Tuning a minibinder against ribosome-binding factor A

The target is ribosome-binding factor A from Enterobacterales: MVDYLYRQLKIANELKRQISNILQQNISDPRINKFITVTDLLILKDLSFAKIFIMLPYKEEISNNLKETIHYLNNTTGYIRYILKKRILLHNIPKLIFYPDFSLERGRYISNIIKNILKKNM

The starting design is an 89-residue minibinder: SKMLEVVVAMVNPFLRYGDKDIVLEQLKQAKLSSKELKKFFKEFEKLFKQVIKQLPEEERKKFEKQFKKFKKEVEELIKKIEKEEKEKN

Predicted starting complex, target first:
């Protein structure tokens, strides 16, 4: 059963990679900033639902572009899921919801602490 | 190890987003045996405590309070699973 949680972790990582690629290469809408960064992806409810956290380059966040990008992405999830169905061998592609990432600095801080703990235990 | 990777992946969102219910929901959906859940929780608690020791005192106290609630909920889940395992035997 730990295999189940491990499998979900691997699926989340693959979805994150594929969605990052789709946002960069498969969306040609001029309203979408090409430099969107997917910073985290959380799978919930047994693969039925995925939270996707994104950020923009620093200058774009100041201009409030992030809110507009999030709104647009959440209206294009059908297209993104369509492309994912072609690339990932899953019975059901999870429902996608995009969120702004306001926790990147904290996430990096926590990740560095964990990384150092794991190095000492080696 | 698969266990360690899973533990790391679940401690991070607990601390990053401050939400124990995300982790608890994932544990409930995983349908772990009582033995597996106990083993997972032992490793989770060990890593969690090591991380919060390095946080500012105010944050550490906040997460200690949240972790107490989380631990109680995990223990209740373990007891429920143990009861179900007895009924199958």
């Amino acid at each position: 059963m730990v295999d189940y949680l491990y499998r979900q972790l691997k699926i989340a990582n693959e979805l994150k990679r594929q969605i990052s690629n789709i946002l960069q290469q498969n969306i040609s809408d001029p309203r979408i900033n090409k430099f969107i960064t997917v910073t985290d992806l959380l799978i919930l409810k047994d693969l039925s639902f995925a939270k996707i956290f994104i950020m923009l380059p620093y200058k774009e966040e100041i201009s409030n572009n992030l809110k507009e990008t999030i709104h647009y992405l959440n209206n294009t999830t059908g297209y993104i899921r369509y492309i994912l169905k072609k690339r990932i061998l899953l019975h059901n592609i999870p429902k996608l919801i995009f969120y702004p990432d306001f926790s990147l600095e904290r996430g990096r801080y926590i990740s560095n602490i964990i990384k150092n703990i794991l190095k000492k235990n080696m | 190890s698969k266990m360690l990777e899973v533990v790391v992946a679940m401690v991070n969102p607990f601390l990053r987003y401050g939400d124990k219910d995300i982790v608890l929901e994932q544990l409930k959906q995983a349908k772990l045996s009582s033995k597996e859940l106990k083993k997972f929780f032992k490793e989770f608690e060990k890593l969690f405590k090591q991380v919060i020791k390095q946080l500012p005192e105010e944050e550490r106290k906040k997460f200690e309070k949240q972790f107490k609630k989380f631990k109680k909920e995990v223990e209740e889940l373990i007891k429920k699973i143990e009861k179900e395992e007895k009924e199958k035997n």

Every structure here is a computed model of target and binder together, and every outcome is a prediction rather than a measurement.

The first design is N12Y+G18R. The binder's N12, in helix 1, hydrogen-bonds to target S111, while G18, in the following loop, has no lasting contact. With both mutations applied, predicted binding goes up sharply, and this becomes the running best. Y12 lies against target G107 and I110, and R18 rests on target R106 despite their like charges. The ring may cover surface that the tiny glycine leaves open, though either mutation could supply the gain.

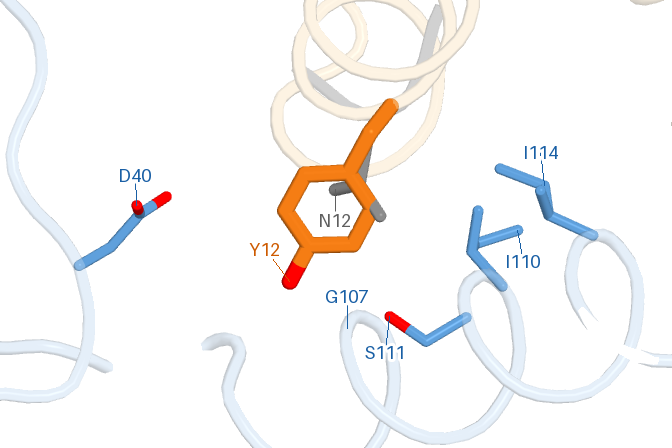
N12Y near target G107, I110 and S111, with the old side chain in gray, the new one in orange and target residues in blue. Dashes in these pictures mark polar contacts in a single prediction; the discussion ignores those that don't recur across predictions.

Y12Q+Y17N replaces that ring and a second helix 1 tyrosine, which hydrogen-bonds to target D40 and touches L42 and F53. Against the running best, the pair is computed to be far worse. Q12 reaches target I114, and N17 only grazes F53. Smaller polar amides probably cannot cover the hydrophobic surface that the rings did.

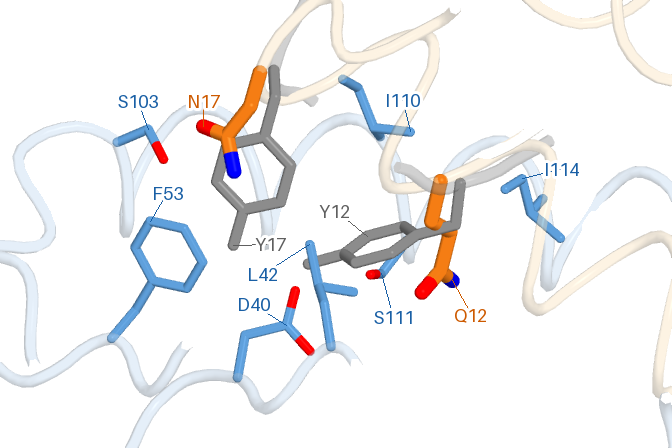
Y12Q+Y17N with target D40, L42, F53, I110 and I114.

V8Y+R16D also changes helix 1. The binder's V8 touches target I114, while R16 forms salt bridges with target D40 and D101 and contacts S103, R106 and G107. The model says the pair greatly weakens the interface. It cannot place the binder reliably, so there are no new contacts to read. Aspartate facing two acids is a plausible cause, although the bulkier Y8 may contribute.

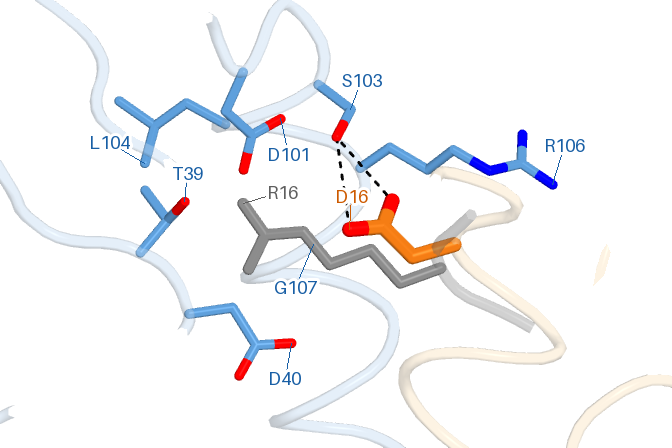
R16D with target D40, D101, S103 and R106.

R16H+I22Y changes the same arginine along with I22, a helix 2 residue that brushes target L42 and L44. The predicted effect on binding is strongly unfavorable. Y22 settles against both leucines, and H16 hydrogen-bonds to target D101, but both of the arginine's salt bridges are gone. Histidine is mostly uncharged, so the added packing may not repay the lost attraction.

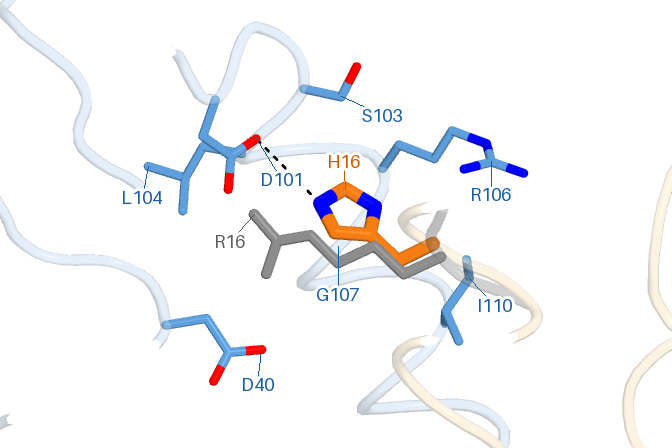
R16H beside target D40, D101, S103 and G107.

A30L enlarges a helix 2 alanine that sits against target Y4 and L5. With this mutation alone, predicted binding falls steeply. L30 touches the same two residues, but the salt bridges from binder E5 to target K10 and from binder R16 to target D40 disappear. The larger side chain may wedge the partners apart enough to disturb distant contacts.

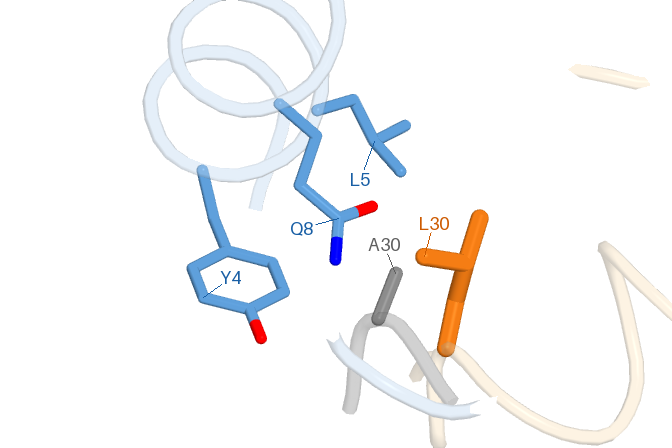
A30L with target Y4, L5 and Q8.

L27V shortens a helix 2 residue that only skims target L5. Compared with the running best, it is predicted to be about equivalent, and it is not kept. V27 has no consistent target contact, and binder Q29 stops leaning on target K45. Position 27 seems to contribute little to the interface.

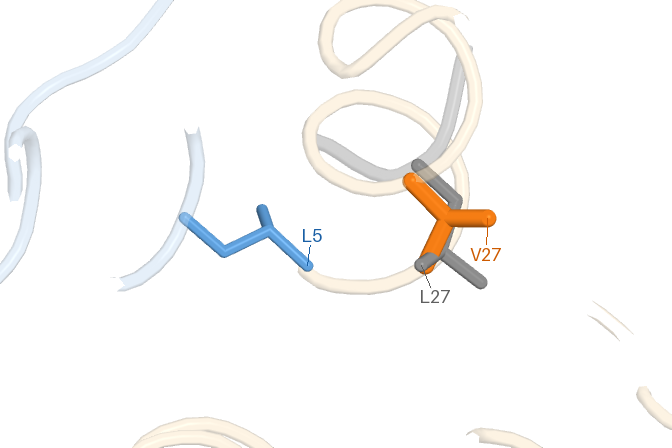
L27V and target L5.

A30M+V51I again replaces the alanine facing target Y4 and L5, together with a helix 3 valine that touches target I113 and I117. According to the model, the interface becomes much weaker. M30 keeps only target L5, and I51 trades I117 for I114. The same two salt bridges vanish as with A30L, which suggests crowding at position 30, though V51I may share the blame.

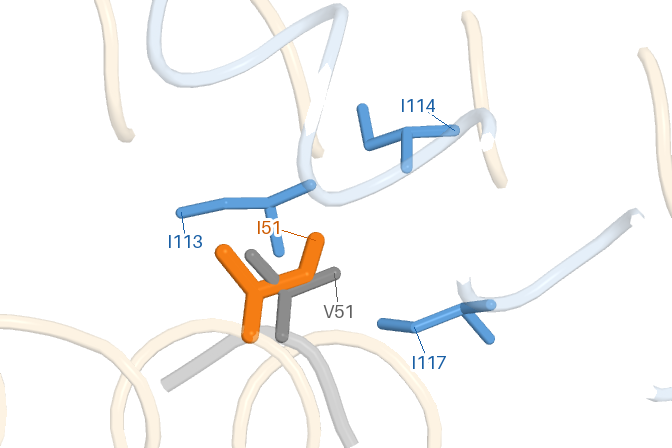
V51I among target I113, I114 and I117.

R16K swaps the binder arginine that bridges target D40 and D101 for another positive residue. The computed effect is favorable for binding, and R16K joins N12Y+G18R in the running best. K16 keeps both salt bridges while giving up the hydrogen bonds to target S103 and R106. Nearby, binder P13 now meets target L42, and binder Y17 presses against D40. Lysine's smaller tip may supply the charge while letting its neighbors sit closer.

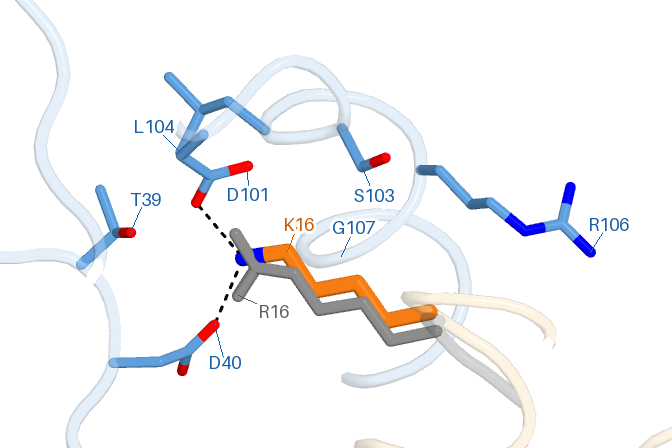
R16K with target D40, D101, S103 and G107.

Q26K alters a helix 2 glutamine that hydrogen-bonds to the backbone of target I43. If it is applied, binding is expected to stay about flat, so the running best stands. K26 preserves that bond and adds one to target Q8, while binder M10 and P13 lose touch with target L5 and L42, respectively. The gains and losses may simply cancel.

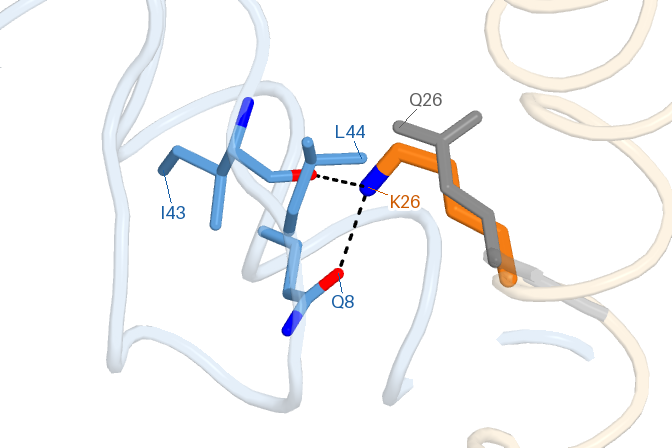
Q26K near target Q8, I43 and L44.

K16E+E59H reverses the charge facing target D40 and D101 and replaces a helix 4 glutamate paired with target R106. Set against the running best, the prediction is far worse. E16 finds a salt bridge with target R106 but sits close to the negative D101, and H59 makes no regular contact. Repulsion at position 16 is a likely factor, in line with the earlier design containing R16D.

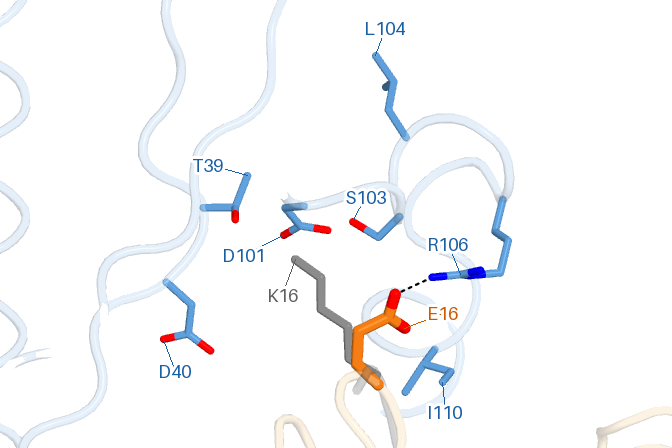
K16E with target D40, D101 and R106.

E5A+F63K changes both ends of the binding surface's sequence. In helix 1, E5 touches target Y6 and forms a salt bridge with K10, and in helix 4, F63 lies against target R106. The model says the pair weakens the interface. A5 still touches Y6 but cannot make the salt bridge, while K63 brings a positive charge close to R106. Either electrostatic change could account for the decline.

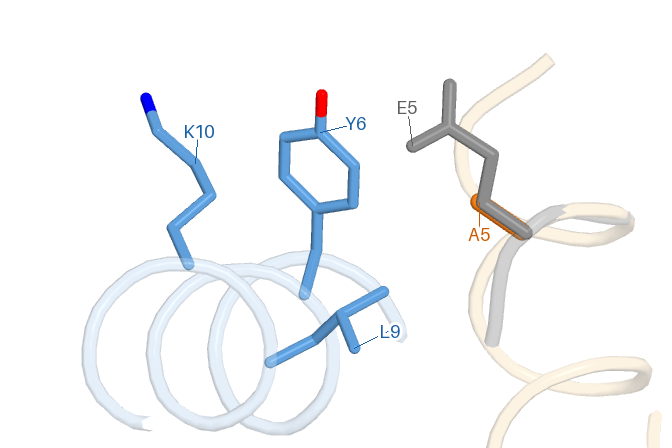
E5A beside target Y6, L9 and K10.

V51F+E59Y puts aromatic rings in place of the valine on target I113 and I117 and the glutamate paired with target R106. The modeled effect is very unfavorable for binding. F51 now touches target I110 and I113, Y59 finds no steady partner, and binder V8 slips from target I114 to L118. The ring at 51 may be too large for the original fit along this target helix, but its effect is not isolated.

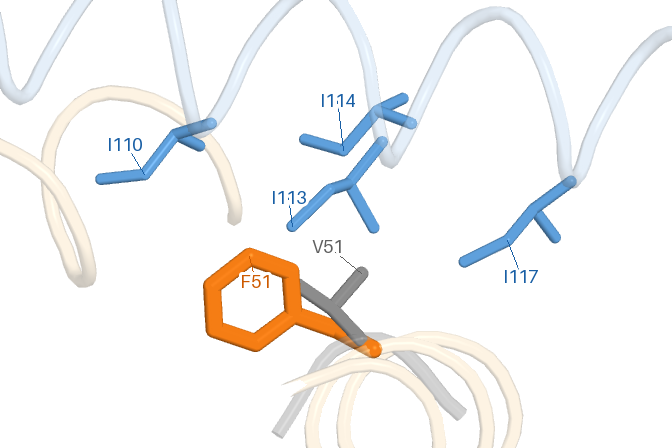
V51F with target I110, I113, I114 and I117.

K2N+Y17M changes two helix 1 residues. K2 pairs with target D3 and touches Y6, while Y17 hydrogen-bonds to target D40 and lies against D40 and F53. With both applied, predicted binding goes down. N2 keeps only the contact with Y6, and M17 covers target D40, L42 and F53 without the hydrogen bond. Since the packing survives, the lost polar interactions are the likely cost.

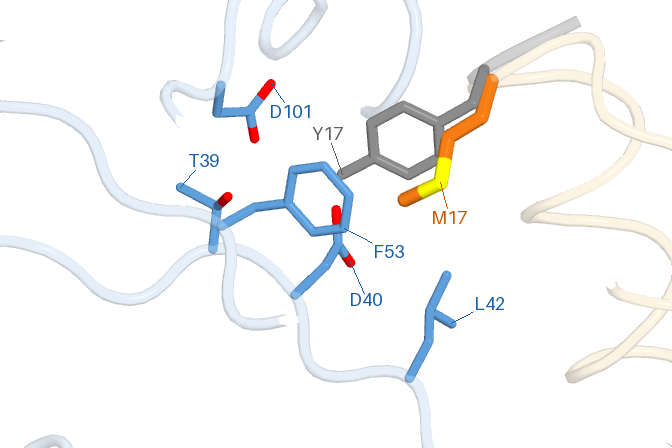
Y17M near target D40, L42 and F53.

Y17Q changes only that tyrosine, the binder's partner for target D40 and F53. Relative to the running best, it is predicted to be worse. Q17 holds no stable contact, although binder D19 and I22 both pick up target K51. This suggests that a polar group alone is not enough here, and that the ring supplies useful reach and surface.

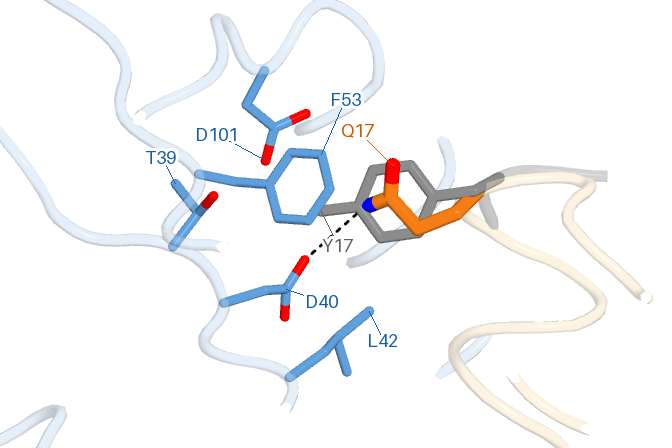
Y17Q with target D40, L42, F53 and D101.

A30E+Q50I replaces the alanine against target Y4 and L5 and a helix 3 glutamine that rests on target I117. The model reports a greatly weakened interface and settles on no trustworthy arrangement of the two proteins. Contacts therefore cannot explain the result, though a larger, charged residue in a snug hydrophobic spot would fit the other results at position 30.

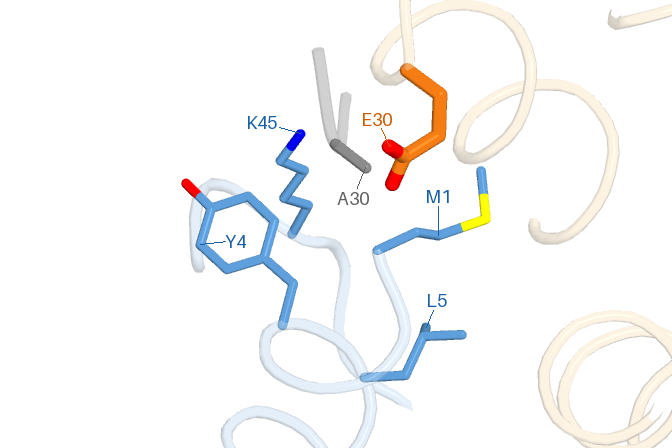
A30E with target M1, Y4, L5 and K45.

Q29H+F63N changes a helix 2 glutamine that touches target K45 and hydrogen-bonds to the backbone of D46, plus the phenylalanine on target R106. The predicted effect is favorable for binding, making this the new running best. H29 only brushes target Y4, K45 and D46, and N63 has no persistent contact. Around target R106, binder K16 gains a backbone hydrogen bond and R18 gains packing, while L15 loses its backbone bond and E59 its salt bridge. Binder Y12 also reaches target S111. This rearrangement may help, but the contacts do not clearly explain the gain.

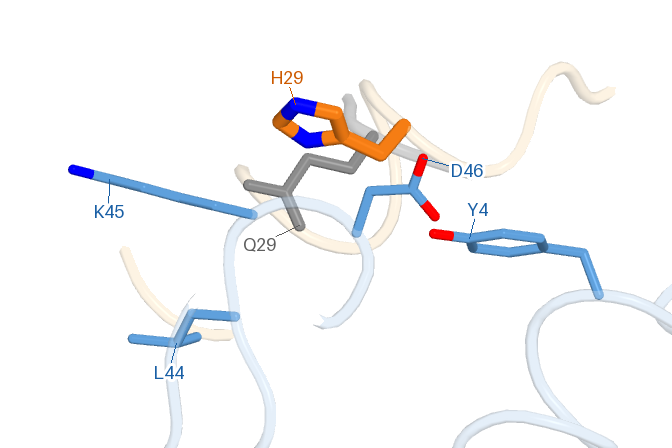
Q29H near target Y4, K45 and D46.

The overall best design carries N12Y+R16K+G18R+Q29H+F63N. It is predicted to bind far better than the start, with a confidently modeled interface.

Its sequence is: SKMLEVVVAMVYPFLKYRDKDIVLEQLKHAKLSSKELKKFFKEFEKLFKQVIKQLPEEERKKNEKQFKKFKKEVEELIKKIEKEEKEKN

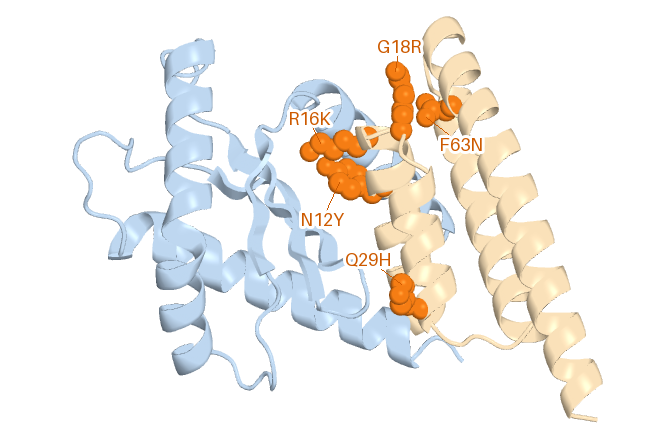
The whole final complex, with the target in pale blue, the binder in pale orange and the side chains that differ from the start as orange spheres.

For this target, the predictions favor a binder whose first helix carries most of the interface. Position 16 should offer a positive charge to target D40 and D101, with lysine preferred over arginine. Tyrosine suits position 17, where it combines a hydrogen bond to target D40 with cover for L42 and F53. Tyrosine at 12 with arginine at 18 is favored as a pair, as is histidine at 29 with asparagine at 63. Around these, the best model keeps binder K2 and E5 opposite target D3 and K10, and lays the hydrophobic binder residues L4, V8, L15, L47 and V51 along the target helix from I110 to L118.

The predictions also favor keeping alanine at binder position 30, against target Y4 and L5, while positions 26 and 27 tolerate the substitutions tried. The clearest things to avoid are bulk at 30 and a flexible amide in place of the ring at 17. Acids or histidine at 16 and larger residues at 51 also look unfavorable, though that evidence comes only from paired mutations.